# A nanobody against a TfoX N-terminal domain

The starting design was a 126-residue nanobody set against a TfoX N-terminal domain-containing protein from Actinomycetes. Its CDR3 ran along one target strand, while CDR2 lay on the neighboring sheet surface and CDR1 reached an arginine-rich tail.

Target sequence: MRRVSTSRSTVDHLLEQLEPLPVRVRAMFGEYGLYCDERFVGVVCDDVLHLKPTAATEGLAEGSPYPGAKPHRIVGADAVEDPALLQRLVAGTAEALPARRR

Starting nanobody: QVQLVESGGGPVEAGGSLRLSCAASGRTSDIAAMAWFRQAPGKEREFLSVLSYDLDSTSIADSVKGRFTMSRDPAKITVYLQMNGLKPEDTAVYYCAAQGMDYDSLGPGPGYYTDWGQGTQVTVSS

Structure prediction before any mutation:
């Protein structure tokens, strides 16, 4: 039985909580990549946001978003429902990452 | 501009194996994903596999799962398609495709891909 990994409503809620940060998503076969300032900051898998490990995400639990993935920092529901905290986590992650080369 | 060049096609007996390569050149830093498709005469292009560079992961079509495997070169923008257990119905022109960073989604349709190679012929004899 094939399952849908992340619902669009989860993504839409995250995007609403992250306004007005310059974020976007790319849909990838049932999962979503999250970008802030055009930096790839993490993935939404199984309806859970996983951010790349940076100084901005220290203190969050670690886990792999999908089999074979490198460890990420798990964003729990409490953080998702706190826009100020969520925005600091996402923007801080983007600031700690190199800009995507164009 | 990204240029894609496929190689490794040719005739092969049923049950045999081939490894296709696709080398990308030009503005390769703009590539978000690379994919393999094939097209048999009179048929639509069929999605086979895609590799996302940000996820560093692959997805493969159910029709070839277990027989075909996609991989990439760790040092350059080159992807491979390892094809095992080939059957006459695998006879087709095999295409490499790439999606740039401007697209909001990645999927199996040809319309998701902005750059295409010229293709390499695979002919499987019985």
């Amino acid at each position: 039985m094939r399952r849908v990994s992340t619902s669009r409503s989860t993504v839409d809620h995250l995007l609403e909580q992250l306004e007005p940060l310059p974020v976007r998503v790319r849909a990838m076969f049932g999962e979503y990549g999250l970008y802030c300032d055009e930096r790839f900051v993490g993935v939404v898998c199984d309806d859970v946001l996983h951010l790349k490990p940076t100084a901005a995400t220290e203190g969050l639990a670690e886990g792999s978003p999908y089999p074979g993935a490198k460890p990420h920092r798990i964003v729990g529901a409490d953080a998702v429902e706190d826009p100020a905290l969520l925005q600091r986590l996402v923007a801080g992650t983007a600031e700690a990452l190199p800009a995507r080369r164009r | 501009q990204v240029q894609l060049v496929e190689s490794g096609g040719g005739p092969v007996e049923a049950g045999g194996s081939l490894r296709l390569s696709c080398a990308a050149s030009g503005r390769t830093s703009d590539i978000a994903a690379m994919a393999w498709f094939r097209q048999a005469p009179g048929k639509e292009r069929e999605f086979l596999s895609v590799l996302s560079y940000d996820l560093d992961s692959t997805s493969i079509a159910d029709s070839v799962k277990g027989r075909f495997t996609m991989s990439r070169d760790p040092a350059k923008i080159t992807v491979y398609l390892q094809m095992n257990g080939l059957k006459p119905e695998d006879t087709a022109v095999y295409y490499c495709a790439a999606q740039g960073m401007d697209y909001d989604s990645l999927g199996p349709g040809p319309g998701y891909y902005t750059d295409w190679g010229q293709g390499t012929q695979v002919t499987v004899s019985s």

Residues are numbered sequentially along each chain, not by an antibody scheme. In CDR3, the backbones of Y103, D104 and L106 hydrogen-bonded to the target's R26 and A27. In CDR2, L55 nestled among target M28, V43 and Y66, and D54 met target Y35, F40 and R100. The binder's F47, V50, S59, L106 and P108 surrounded target F29.

Every structure and outcome here reflects how a computer model saw the interface, and none was measured at the bench. All mutations were in the binder, and each variant was compared with the template, the best design up to that point.

## Across the three CDR loops

The first variant combined Q99W, G107F and P108M in CDR3 and came out behind in the prediction. In the template, Q99 hydrogen-bonded to target R26, P108 rested against target F29, and G107 grazed that same ring. The variant had no reliable binding pose. Replacing glycine and proline can reshape a loop, but the loss could not be assigned to any one mutation.

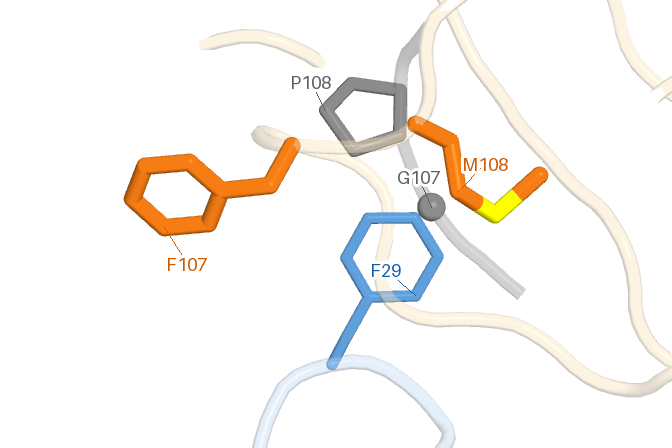
G107F and P108M overlaid on the template's pose near target F29, with old side chains gray, new ones orange and target residues blue. In every panel, a dashed line is a polar contact in that particular model; some don't hold up in repeat predictions, and the text doesn't count them.

D30S, in CDR1, left the prediction essentially unchanged. The aspartate had only brushed target R101 and R102, and serine made no consistent contact. An acid near arginines looks useful, but this one apparently contributed little.

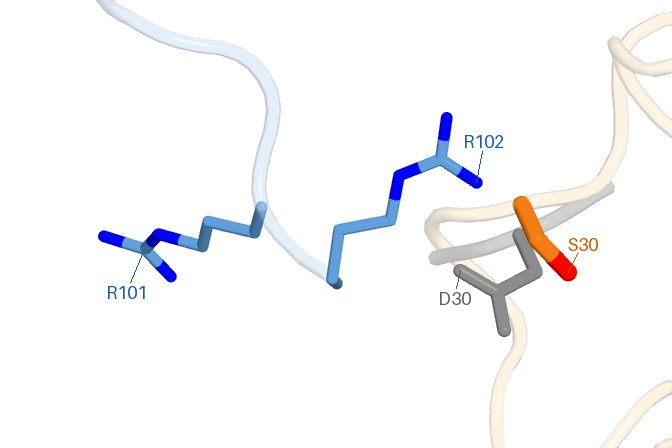
D30S beside target R101 and R102.

D104L, in CDR3, brought a predicted loss. D104 had shared a backbone hydrogen bond with target A27, and with leucine the complex could no longer be placed with confidence. That bond did not involve the side chain, so the effect may have been indirect, perhaps through the loop's shape.

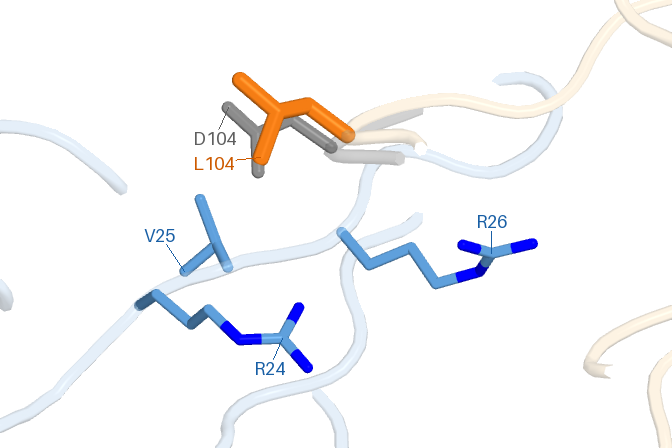
D104L alongside target R24, V25 and R26.

A variant carrying D30W in CDR1 with D54I and L55F in CDR2 fell behind in the prediction. D30 had been peripheral, but D54 had formed a salt bridge with target R100 and a hydrogen bond to Y35, and L55 had occupied the hydrophobic pocket by target Y66. No trustworthy pose emerged. Isoleucine cannot make the aspartate's polar contacts, a plausible cause that this combination could not isolate.

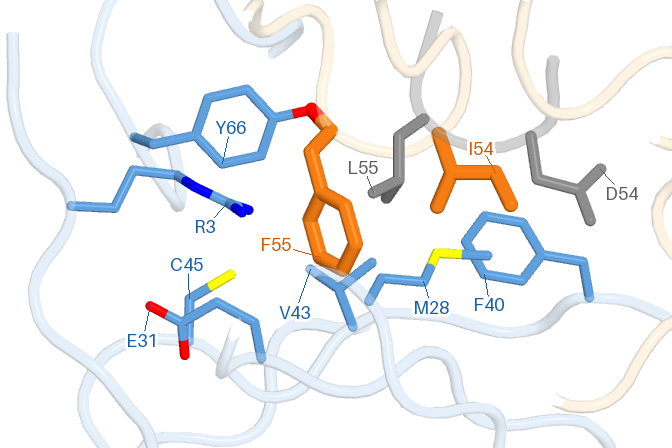
L55F and D54I with target R3, M28, E31, F40, V43, C45 and Y66.

Combining S29T and D30S in CDR1 with D104T in CDR3 produced a predicted loss. S29 had leaned on target R101, D30 had skimmed the tail, and D104 had bonded to the target strand; afterward, the pose was uncertain. Since D30S alone had been neutral, suspicion fell on the threonines, particularly at the already sensitive position 104.

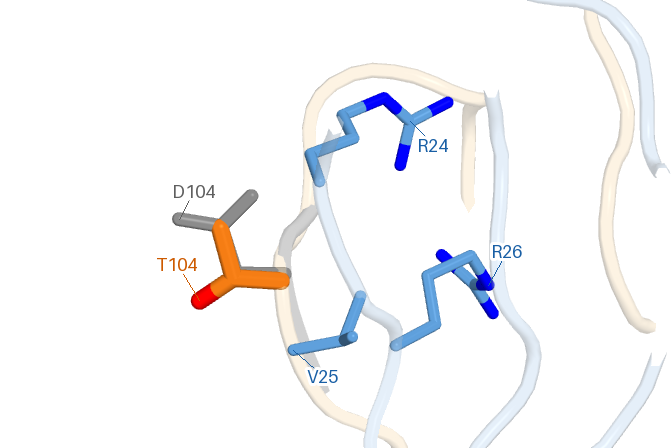
D104T next to target R24, V25 and R26.

L55P in CDR2, together with L106N in CDR3, came out behind in the prediction. Both leucines had packed against target M28 and made backbone hydrogen bonds, L55 to target Y66 and L106 to A27. The variant found no dependable pose. Proline restricts the backbone and asparagine is polar, so either could have disturbed this hydrophobic patch.

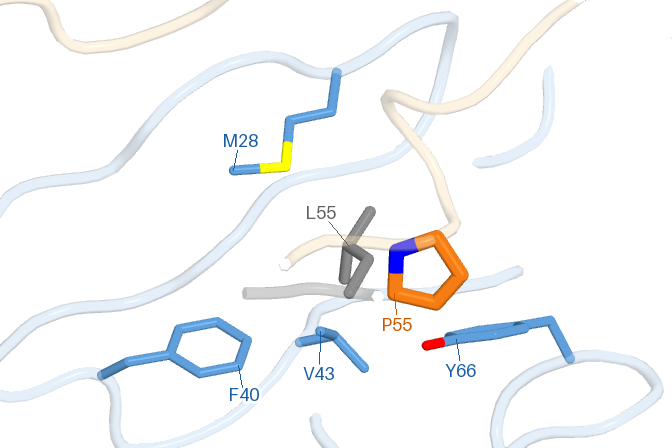
L55P overlaid on the template's pose, among target M28, F40, V43 and Y66.

## The target strand around R26

Y103R, in CDR3, came out ahead in the prediction and became the template. Tyrosine and arginine made the same backbone hydrogen bond to target R26, and the new side chain added no contact. The contacts therefore did not explain the gain.

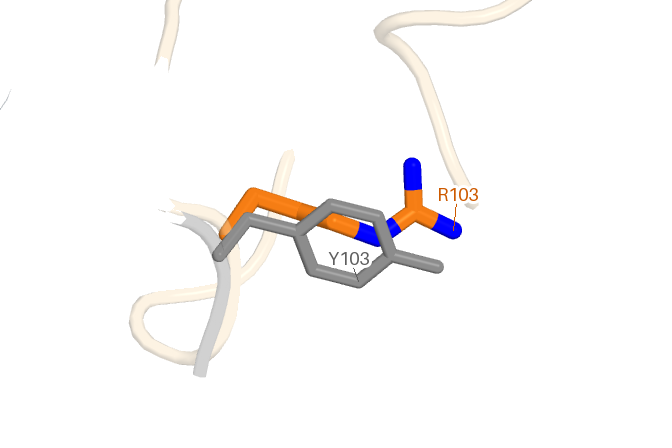
Y103R, with no target residue close enough to be drawn.

S52D, in CDR2, gave a predicted gain and was carried forward. Serine had scarcely reached target M28, whereas aspartate packed against it and formed a salt bridge with target R26. The binder's R103 lost its backbone bond to R26, but pairing that arginine with an opposite charge apparently more than compensated.

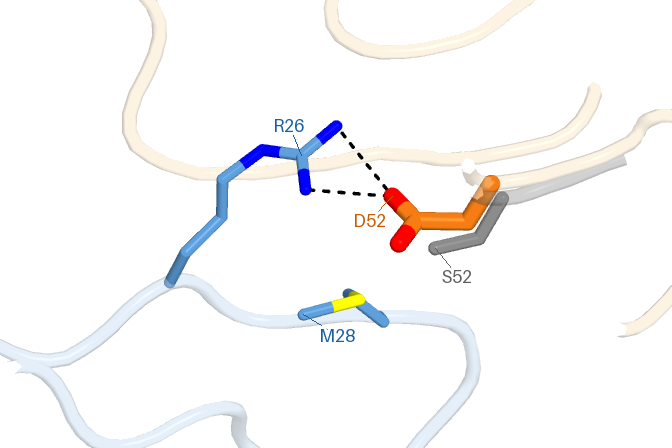
S52D with target R26 and M28.

L106F, in CDR3, caused a large predicted loss. Leucine had packed on target M28 and F29 while its backbone bonded to A27. Phenylalanine kept the packing and extended it to target R26, but the backbone bond disappeared, as did the contact between binder P108 and target F29. The ring probably fitted poorly where the loop met the strand, even though it touched more of the target.

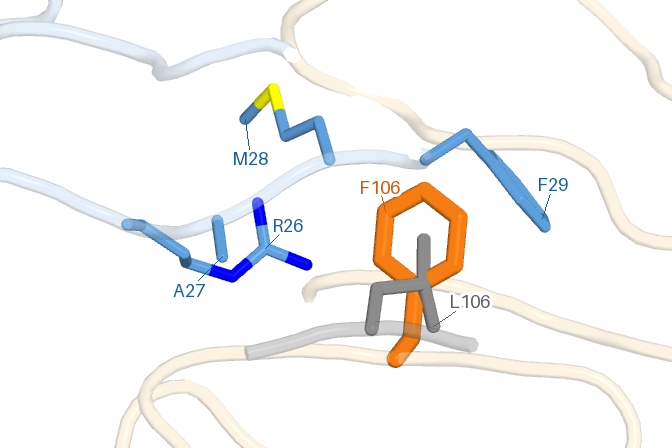
L106F against target R26, A27, M28 and F29.

## Near the target's R24 and arginine-rich tail

A32Y, in CDR1, made no appreciable difference to the prediction, so the template stood. Alanine had only grazed target R26. Tyrosine hydrogen-bonded to target R24 and packed on R26, Y35 and R100, and the backbone of binder I31 gained a bond to R100. However, binder M101 lost its packing on R100, so the new contacts may partly have replaced an old one.

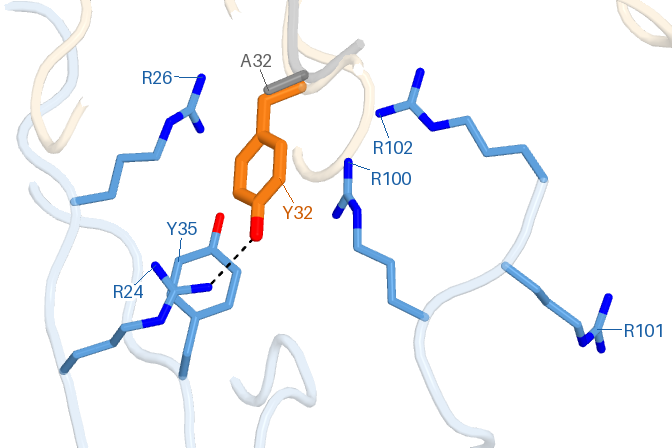
A32Y among target R24, R26, Y35, R100, R101 and R102.

With S105L in CDR3, the design slipped behind in the prediction. Serine had lightly touched target R26 and A27. Leucine packed on A27, and binder D104 gained a salt bridge with target R24. Both changes looked favorable, leaving the loss unexplained by the contacts.

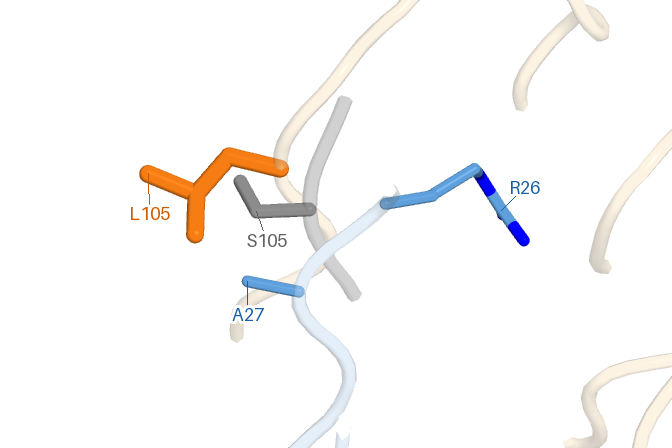
S105L beside target R26 and A27.

M101S, also in CDR3, came out level in the prediction and was not kept. Methionine had packed on target R100, while serine made only a glancing contact with target R24. The methionine's packing thus seemed dispensable.

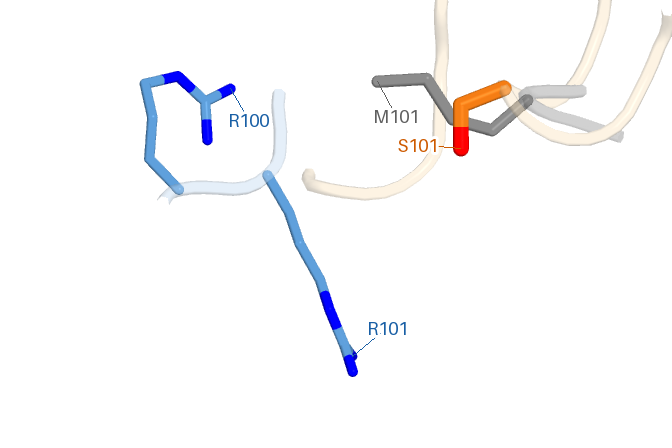
M101S near target R100 and R101.

## The Y66 pocket and the surrounding loops

S29M, L55F and L106F, one in each CDR, together gave a predicted loss. M29 barely reached target R102, on which serine had packed. F55 kept the backbone bond to target Y66 and traded contact with M28 for target E31, Y32 and G33, while binder M101 gained a backbone bond to target R24. F106 retained its bond to A27 this time, but both it and P108 lost contact with target F29. Given its earlier result, L106F was the likeliest cause, and a broken backbone bond could not be the whole explanation for its cost.

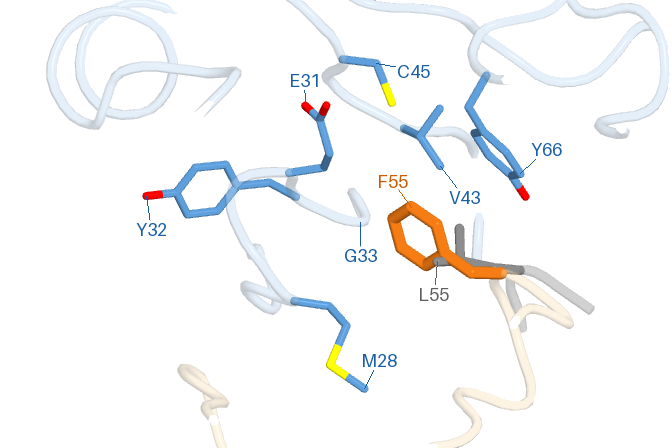
L55F with target M28, E31, Y32, G33, V43, C45 and Y66.

S57G, in CDR2, was neutral in the prediction, and the template stayed. Serine had rested on target Y66, and glycine made no lasting contact. That small contact at the pocket's rim appeared to matter little.

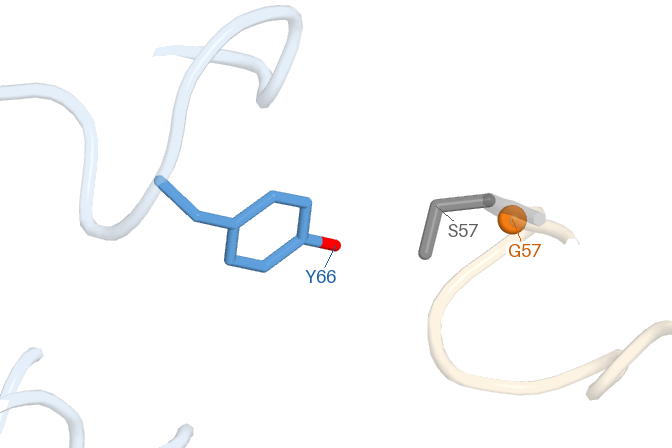
S57G beside target Y66.

D104P, in CDR3, yielded neither a predicted gain nor a loss and was not adopted. The backbone bond with target A27 survived, presumably through the carbonyl oxygen, since proline has no amide hydrogen to donate. On this template, then, the negative charge was unnecessary. Proline may have supported a loop shape that leucine, and possibly threonine, had not.

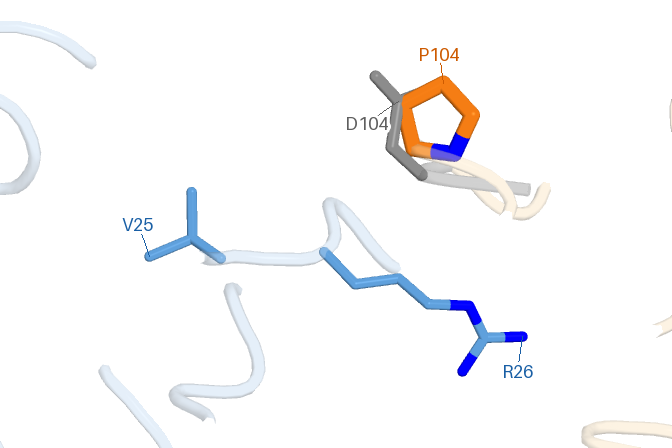
D104P alongside target V25 and R26.

Pairing L55F in CDR2 with L106F in CDR3 put the design behind in the prediction. F55 kept the leucine's contacts and added target F29 and Y32, and binder D52 also reached F29. F106 again leaned on target R26 and gave up the backbone bond to A27, while P108 left F29. The loss was milder than with L106F alone, hinting that F55 offset some of the damage.

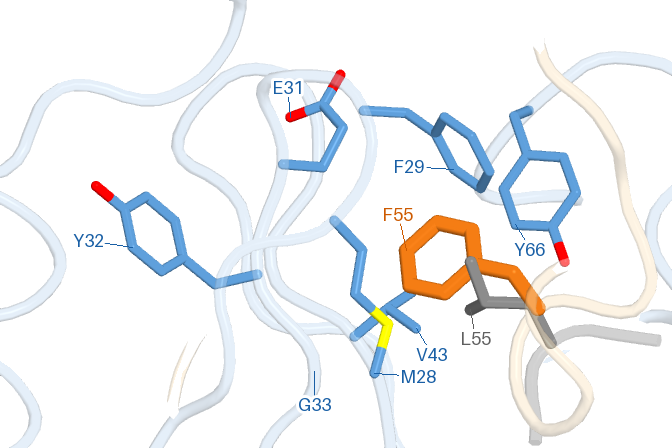
L55F among target M28, F29, E31, Y32, G33, V43 and Y66.

L55F and S57I in CDR2, with D102S in CDR3, delivered a predicted gain and formed the new template. F55 preserved the leucine's contacts and spread onto target E31, Y32, G33 and F40. I57 packed on target Y66 as serine had, and neither residue at binder position 102 made steady contact. Better filling of the pocket was a reasonable explanation, though no mutation was tested alone. P108 lost target F29 here too, so that contact was apparently not essential.

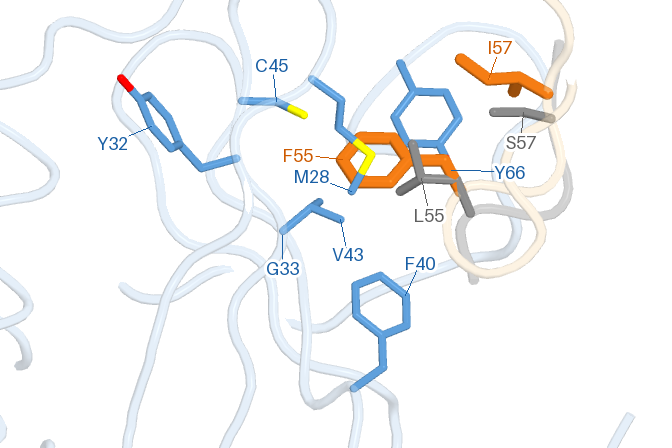
L55F and S57I with target M28, Y32, G33, F40, V43, C45 and Y66.

S29M and A32Y, both in CDR1, came out ahead in the prediction and were kept. Serine had just brushed target R102, whereas methionine lay against R101 and R102. Tyrosine replaced alanine's faint contacts with a hydrogen bond to target R24 and packing on R26, Y35 and R100, again at the expense of binder M101's contact with R100. Both side chains suit the flat faces and aliphatic stems of arginines. Because A32Y alone had been neutral on an earlier template, the gain could have come from M29, the pair, or the altered background.

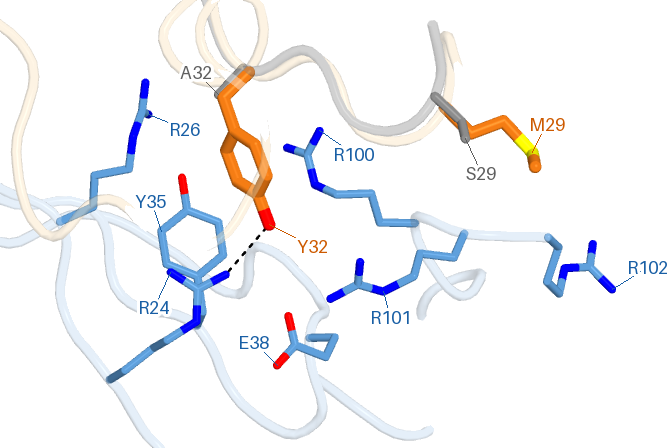
A32Y and S29M with target R24, R26, Y35, E38, R100, R101 and R102.

## The interface as a whole

That last variant was the best overall, carrying S29M, A32Y, S52D, L55F, S57I, D102S and Y103R. It came out far ahead of the starting design in the prediction, with a confidently modelled interface.

Final nanobody: QVQLVESGGGPVEAGGSLRLSCAASGRTMDIYAMAWFRQAPGKEREFLSVLDYDFDITSIADSVKGRFTMSRDPAKITVYLQMNGLKPEDTAVYYCAAQGMSRDSLGPGPGYYTDWGQGTQVTVSS

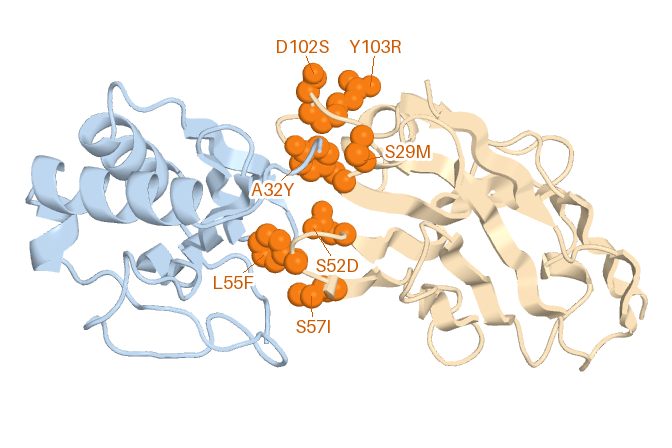
The final complex, with the target pale blue, the binder pale orange and the side chains that differ from the start shown as orange spheres.

The predictions favored a hydrophobic center bordered by acids that met the target's arginines. Binder position 55 suited a large nonpolar residue, ultimately phenylalanine, against target M28, F29, Y32, F40, V43 and Y66, with I57 and S59 also covering F29. Aspartate at 52 paired with target R26, the clearest gain traced to one new interaction. D54 paired with target R100 and bonded to Y35, and Q99 bonded to R26, although neither was tested alone. In CDR1, methionine at 29 and tyrosine at 32 were favored together against the target's arginines.

Along target A27, the predictions favored preserving CDR3's backbone bonds, with aspartate or proline at 104, serine at 105 and leucine at 106. Arginine at 103 helped for unclear reasons, while binder positions 30 and 101 tolerated serine. The substitutions to avoid were leucine at 104 or 105 and, above all, phenylalanine at 106: on this stretch, added hydrophobic bulk brought predicted losses even when it made new contacts.